Side-chain substitutions in a minibinder against a Nocardioides DUF5642 protein

The starting design was an 87-residue minibinder that laid its second and third helices against a DUF5642 domain-containing protein from Nocardioides. All complexes described here were modelled, and the outcomes drawn from them are predictions rather than measurements.

Target sequence: MRRLVLACALALTVSGCSQEAPPASTPGAPSASTSASPSASATTIPESFPLADGMAMYDRVDVSPRTIGMRALDFCGRKPLRGLKPADRLAAEASGEESASTRDLMLFDDADPPAAVLDDIRAAAAACPAQETGPGSRLLTEVRDSTLGPDAATVLHTYEQDGAIGIGAEIIDVVRVGRALLVTSAYAEWDPRTSLDDGISEQAEQLETIVAAMSIFADG

Starting binder: MFFLKKLKNLDPEERRQKLFAFAFLELFLFNVDAVKATKVIQEVREFIIENPDADPDELEEAFQEAIEDAIEDNDDDDDYFDDDDDD

Folding the sequences together gives this model.
Amino acid sequence: MRRLVLACALALTVSGCSQEAPPASTPGAPSASTSASPSASATTIPESFPLADGMAMYDRVDVSPRTIGMRALDFCGRKPLRGLKPADRLAAEASGEESASTRDLMLFDDADPPAAVLDDIRAAAAACPAQETGPGSRLLTEVRDSTLGPDAATVLHTYEQDGAIGIGAEIIDVVRVGRALLVTSAYAEWDPRTSLDDGISEQAEQLETIVAAMSIFADG
Amino acid sequence: MFFLKKLKNLDPEERRQKLFAFAFLELFLFNVDAVKATKVIQEVREFIIENPDADPDELEEAFQEAIEDAIEDNDDDDDYFDDDDDD
């Protein structure tokens, strides 16, 4: 068992947030602006992609092209993110005192794989409104339409113990723009009866800028 | 460890109320899904109930052990490749 490595891994993610000082454009910015068009960068996510936008309020933020793991989803044994092989990937993760968030952006060679993954997530979550996770313990799942667009969904996880709904929820947002798929997750101590709807709106607001930036992948 | 520090600073009732949040947040950063995270919550709950006077170091050890067990049982391949279906 190598659990001591666990603490070291957390320490390594601390360095991602502290050096964003330079703007996205390099020194040669005023010449030939994107004459190459968005399709010229179809297999890579730009270094300037703003995946961590809005995460500065967390105590720790990290952005990595390929070293952060993918957030796992499990809906009654169906695992829609298992075995994906995107052409490029960028991940961000953040944590604070009582909350955490991840964002996983995947770029594929064409639009069919990300569309299929979005449909699979919708279907798997909708078919799994509850799953037993131990004695008297249930994970509840709800699928909602997303304000982030027609190719988007919000999936909620809430928790029940001995018939009582607990505090804390996970808000999962999934958005496809062309050949790109964004899967985000946020956990906080939202109350399913009072504050969860505010959390859903807040997450969608934070993601609007990122979804707009994904338009560079919208070639069809 | 950030979340272990929060756990040991709470009185016993607050620790019980925060069990799920603390276990979930730790496992969240290792991409363990919500199903597996609730298993860790059950283990940490049992430890705290059976050891109401545990000091912060004892809580840290129990929490780390439960996290290690949950991560090891889930196989590191679930978030990228899953070569077997252990139903």

On binder helix 2, F20 and F24 rested against target Y159 and Y187, while F28 sat among target R71, A100, S101, T102, S185 and Y187. In the following loop, N31 and V32 hydrogen-bonded to the target around R71. Helix 3 ran past target L139, H157 and Q161, and Y80, in the binder's acidic tail, made a backbone hydrogen bond with target G83. Each variant was compared with the baseline, the best design up to that point.

Predicted affinity for the F24T+F28L+D82E variant fell steeply, and no reliable complex emerged. F24 had touched target Y159, E170 and Y187, with F28 one helical turn away, whereas tail residue D82 had no lasting contact. Losing both aromatic rings was the probable cause, although their effects were not separated.

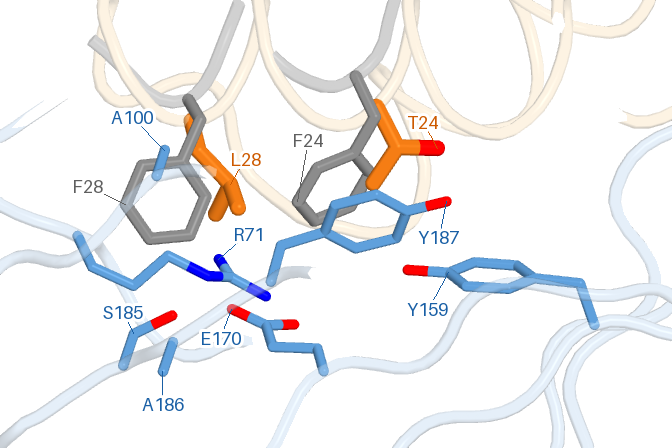
F28L and F24T, with old side chains in gray, new ones in orange and target residues, including R71, Y159 and Y187, in blue. These views use one predicted model apiece and draw its polar contacts as dashes; the text counts only contacts that most of the models share.

The predicted effect of K6L was stronger binding. K6, on helix 1, had only grazed target E97 and E98, and leucine made no persistent contact. Elsewhere, binder L29 reached target E93, and binder K18 lost its salt bridge to target E189. These contacts did not readily explain the gain. K6L was carried forward in the baseline.

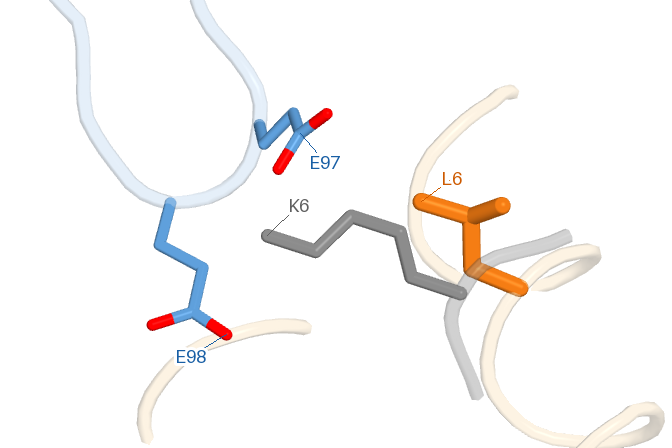
K6L shown with target E97 and E98.

The V35D+Q42Y+D82Q variant was expected to bind far less tightly than the baseline, and its placement was uncertain. On helix 3, V35 had lain against target D74 and L139, and Q42 against target S137. Aspartate at position 35 would put a negative charge beside another carboxylate and a hydrophobic side chain, a plausible penalty, though the bulky tyrosine may also have mattered.

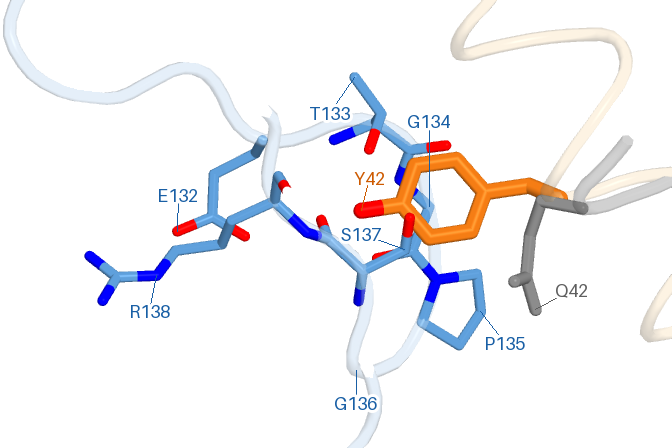
Q42Y near target T133, P135 and S137, with the variant laid onto the earlier design's pose.

Introducing F28Y into the binder greatly decreased its predicted affinity and left no dependable binding mode. The phenylalanine had been closely surrounded by target residues, including T102, E170, S185 and Y187. Tyrosine adds only a hydroxyl, so in this background that group apparently lacked either room or suitably placed hydrogen-bond partners.

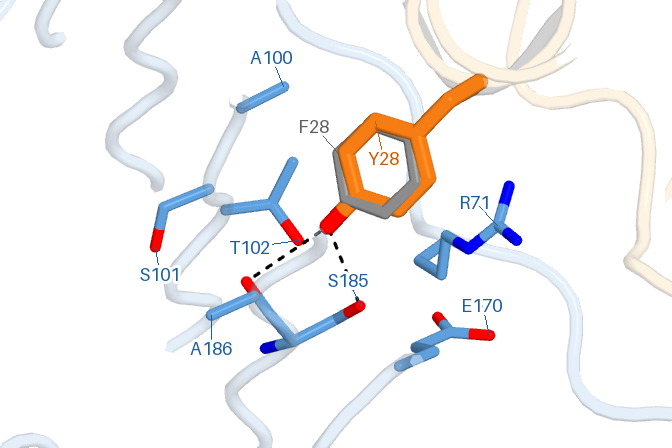
F28Y among target R71, T102, E170 and S185.

Computed affinity for the F28I+L29F+Q42M variant dropped sharply, with no convincing complex. Branched isoleucine could hardly reproduce the flat ring of F28, and phenylalanine might have crowded the spot where binder L29 met target E93, S95 and A100. Any contribution from Q42M, beside target S137, was unresolved.

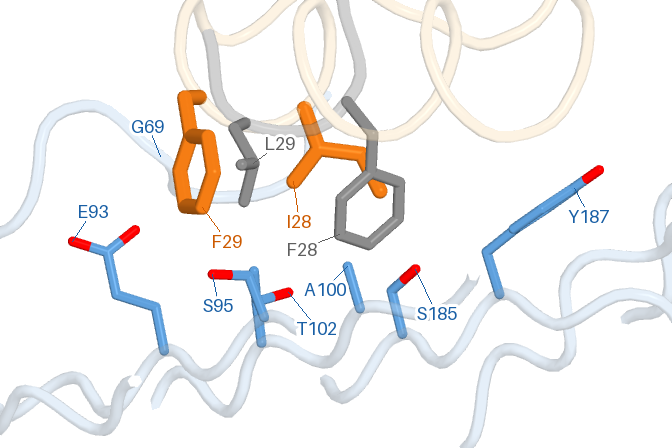
F28I and L29F with target E93, S95, A100 and Y187.

The expected effect of A34P+Y80F+D86L was much weaker binding, and the binder could not be placed reliably. A34 had fitted against target L139 and H157, Y80 had touched target M70, and D86 had no stable partner. Proline restricts the backbone and may have distorted the start of helix 3, but the tail substitutions could not be excluded.

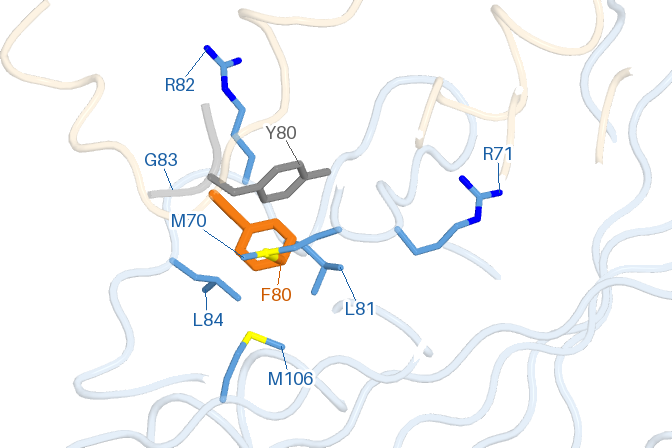
Y80F near target M70, L81, R82 and G83.

The L29A variant was predicted to bind less tightly than the baseline. Leucine at the end of helix 2 had reached target E93, S95 and A100, whereas alanine held none of them. Binder F24 also lost target Y159, and F28 lost target E170. Salt bridges appeared from binder K18 and D77 to target E189 and K79, respectively, but seemingly did not make up for the lost packing.

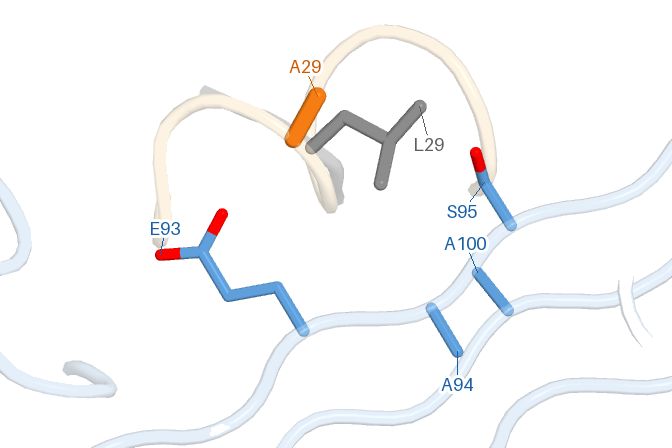
L29A with target E93, A94, S95 and A100.

Introducing F28N severely reduced modelled affinity, and no trustworthy complex remained. Asparagine is small and polar, and probably left much of the space between target A100, S185 and Y187 unfilled. Hydrogen-bonding capacity alone appeared to be no replacement for the ring.

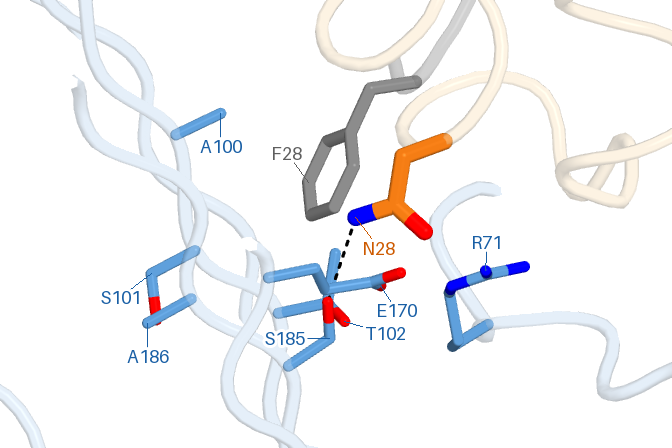
F28N among target R71, A100, E170 and S185.

Predicted affinity for the F81D variant went down. F81 had rested against target M70, P86 and R89, while aspartate found no steady partner, even in the positively charged R89. Binder V35 also lost contact with target L139. The ring thus seemed to give the acidic tail a hydrophobic attachment point.

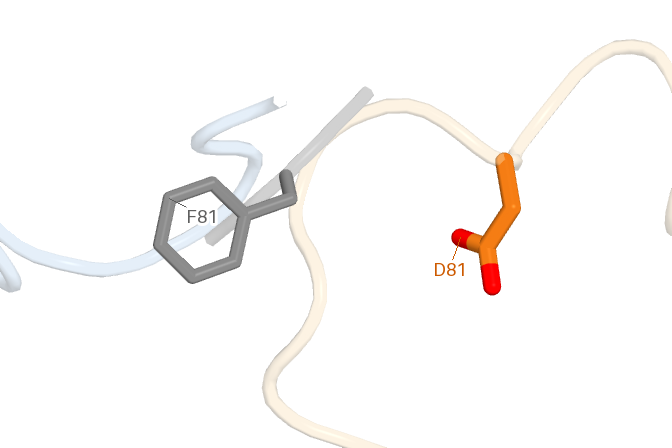
F81D, with the old binder laid onto the new pose and no target residue close enough to be drawn.

The computed effect of F24Y+F28Y+R45H was stronger binding. Y24 stayed against target Y187, gave up Y159 and hydrogen-bonded to E170. Y28 kept most of the former ring contacts and added hydrogen bonds to the target backbone at T102 and S185 and to the S185 side chain. On helix 3, where R45 had only brushed target Q161, H45 settled against it and hydrogen-bonded to D162. Since F28Y alone had been strongly unfavorable, its effect evidently depended on its companions; perhaps Y24 helped position the helix so that the Y28 hydroxyl found partners. All three substitutions entered the baseline.

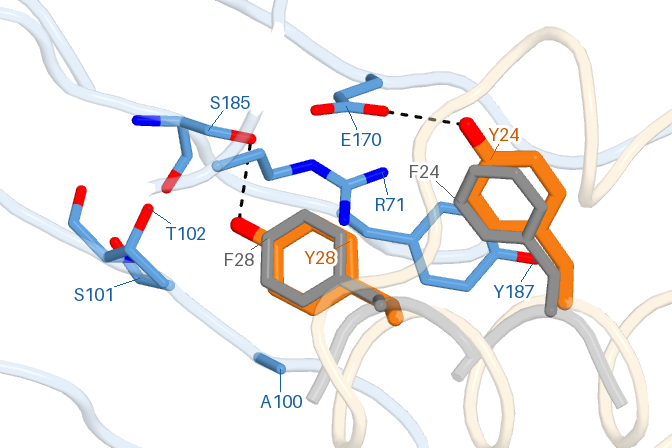
F28Y and F24Y with target T102, E170, S185 and Y187.

The N31G+Y80D+F81Y variant was expected to bind much less tightly than this baseline. Loop residue N31 had hydrogen-bonded to the target backbone at I68 and M70, whereas glycine merely skimmed R71. In the tail, Y80 and F81 had shared target M70, with F81 also reaching L84, P86, R89 and M106. Their replacements only grazed target R82 and K85. Loosening the loop and tail together probably accounted for the loss.

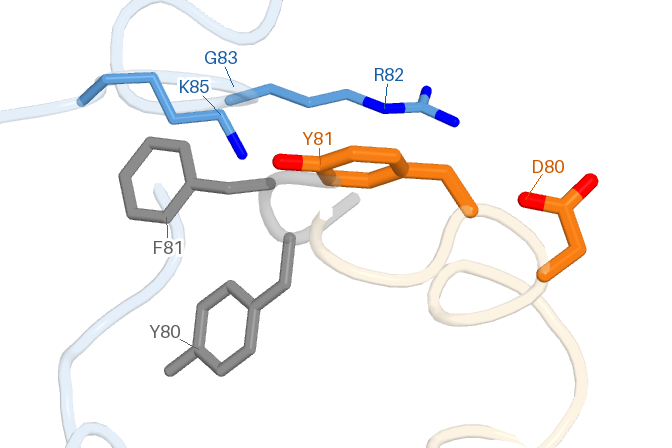
Y80D and F81Y with target R82, G83 and K85, the old binder laid onto the new pose.

Introducing Y28F+L29A+A34V greatly decreased predicted affinity and left the binding mode undefined. It removed the Y28 hydroxyl from beside target T102 and S185, shortened L29, which now only lightly touched target S95 and A100, and added bulk against target L139 and H157. Phenylalanine had served at position 28 before, so the reversion could not simply be assigned the blame.

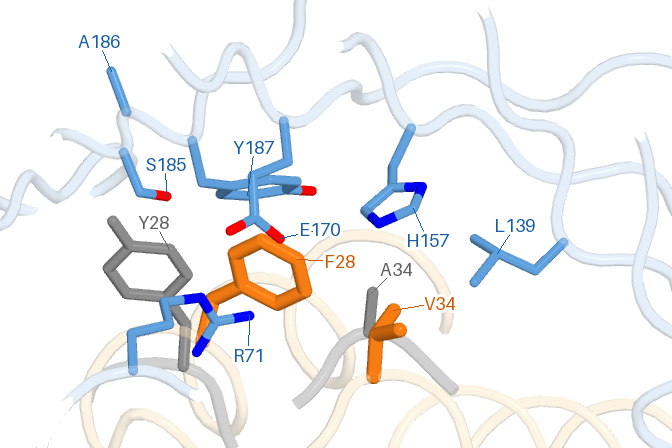
Y28F and A34V with target L139, H157, S185 and Y187, the variant laid onto the earlier design's pose.

Modelled affinity for the L25F+Y28I+I41L variant fell far below the baseline, without a credible complex. L25 had lain along target E98, S99 and Y187, and I41 against target Y159. Either replacement might have fitted poorly, but losing both ring and hydroxyl at position 28 was the likeliest explanation.

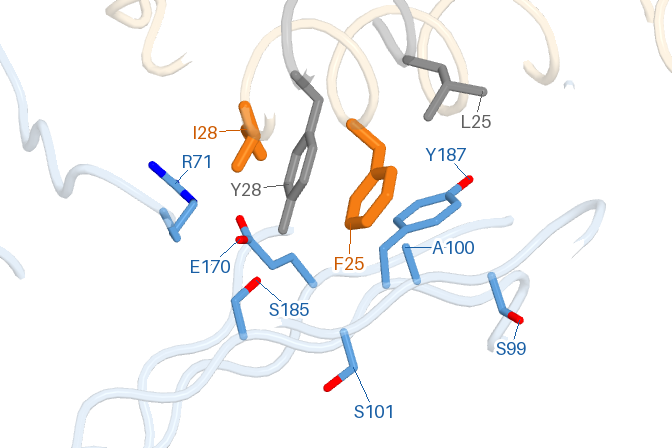
Y28I and L25F near target S99, A100, S185 and Y187.

The expected effect of F20S+Y28S+V32M was far weaker binding, again with no secure placement. Serines could scarcely cover the surfaces that F20 had occupied on target Y159 and Y28 beside target Y187. V32 had bonded to target R71 through its backbone, which methionine could in principle also do, so the missing rings were the stronger suspects.

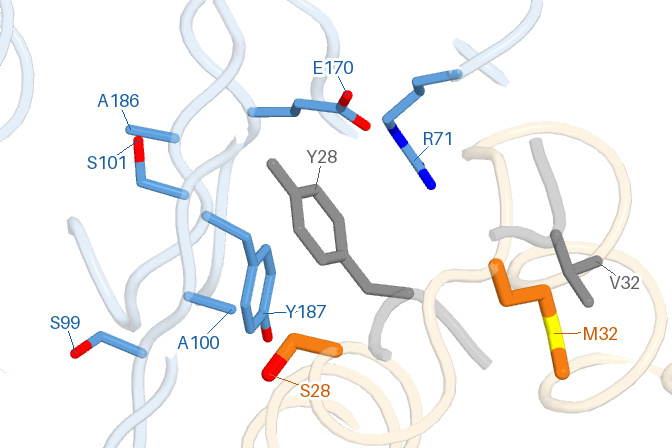
Y28S and V32M with target R71, A100 and Y187, the variant laid onto the earlier design's pose.

The A21F+Q42H+D84N variant was predicted to bind more tightly than the baseline. On helix 2, A21 had touched only target E189; F21 also spread over E98, G168, Y187 and A188, and its backbone hydrogen-bonded to Y187. Neighboring binder F22 reached target E98. H42 retained the contacts with target G134, P135 and S137 and added a hydrogen bond to the P135 backbone, while N84 had no lasting contact. Fuller packing and the new bonds may both have helped, and all three substitutions were carried forward.

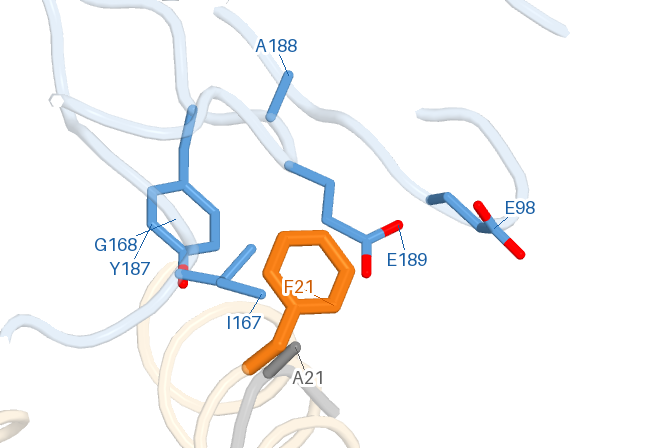
A21F with target E98, G168, Y187 and E189.

Introducing F20M+D82E+D86N left predicted affinity essentially unchanged. Methionine kept the contact with target Y159 and extended to Q161, while binder Q17 and F21 gained packing against target I167. Neither tail position engaged the target steadily before or after. A flexible hydrophobic side chain seemed adequate at position 20, but the baseline was retained.

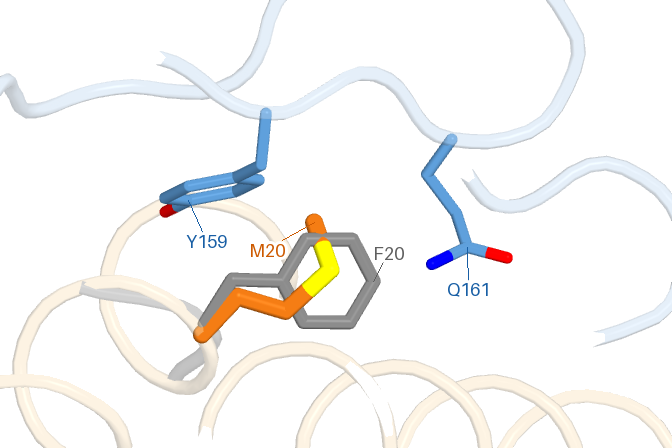
F20M beside target Y159 and Q161.

Predicted affinity for the F2W+F21Y+A34D variant went down sharply. The binder shifted, with W2 reaching target E97 and E98 and Y21 hydrogen-bonding to the target backbone at E98 and E189. D34 exchanged alanine's packing against target L139 and H157 for a salt bridge to R71, close to the like charge of E170. Binder V35 and T38 lost target L139 too. Repulsion and a loosened helix 3 may have outweighed the new contacts, though no substitution was tested alone.

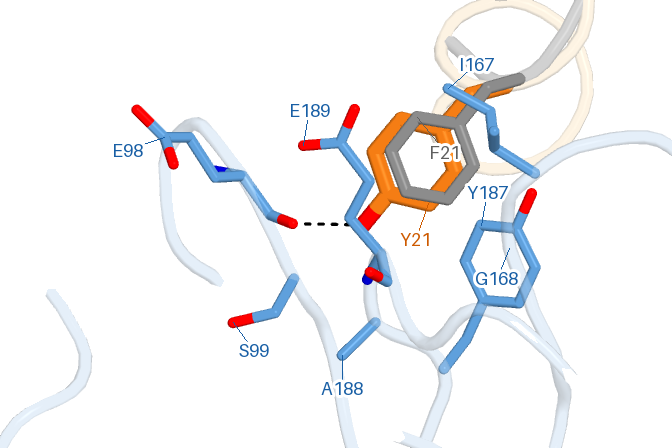
F21Y with target E98, Y187 and E189, the old binder laid onto the new pose.

The predicted effect of Q17M+L25V+Y80R was much weaker binding, and no well-defined complex resulted. Methionine could not reproduce the hydrogen bonds from Q17 to target Y159 and the I167 backbone. Valine would reach less far toward target E98, S99 and Y187, and arginine replaced a ring that had nestled against target A72, L81 and R82. Any of these could have contributed.

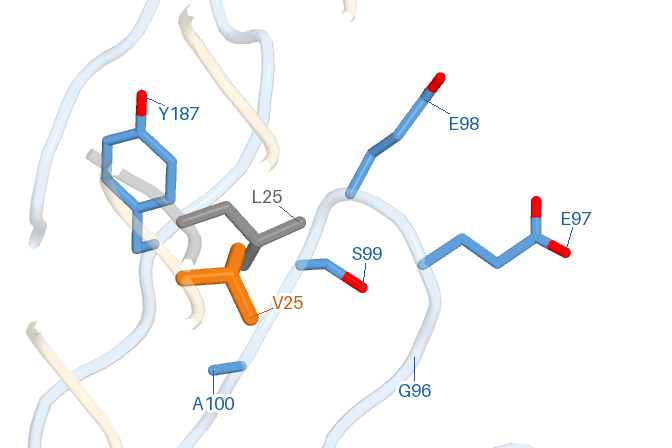
L25V near target E98, S99 and Y187.

The best design overall carried K6L+A21F+F24Y+F28Y+Q42H+R45H+D84N. It was predicted to bind far better than the starting design, with a confidently modelled interface.

Final binder: MFFLKLLKNLDPEERRQKLFFFAYLELYLFNVDAVKATKVIHEVHEFIIENPDADPDELEEAFQEAIEDAIEDNDDDDDYFDDNDDD

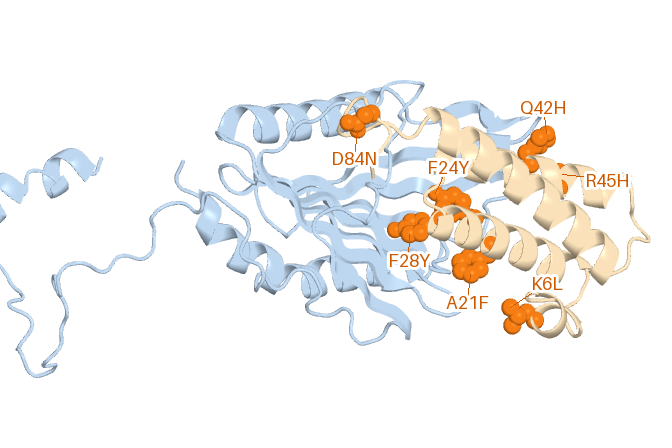
The whole final complex, with the target in pale blue, the binder in pale orange and the side chains that differ from the start as orange spheres.

Taken together, the predictions favored an aromatic face on binder helix 2 around target Y187: phenylalanine at position 21 and tyrosines at 24 and 28, the latter pair hydrogen-bonded to target E170, T102 and S185. Every variant without a ring at 28 fared badly, and tyrosine there was favored only when it arrived with Y24 and H45. Leucines at 25 and 29, phenylalanine or methionine at 20, and hydrogen-bonding Q17 and N31 bordered this face. On helix 3, the favored design kept small, nonpolar A34 and V35 against target L139, with histidines at 42 and 45 bonding to target P135 and D162. In the tail, aromatic Y80 and F81 provided a second attachment. The predictions argued against trimming these hydrophobic side chains, adding hydroxyls without well-placed partners, and putting aspartate at binder position 81 or, on the less direct evidence of combined substitutions, at 34, 35 or 80.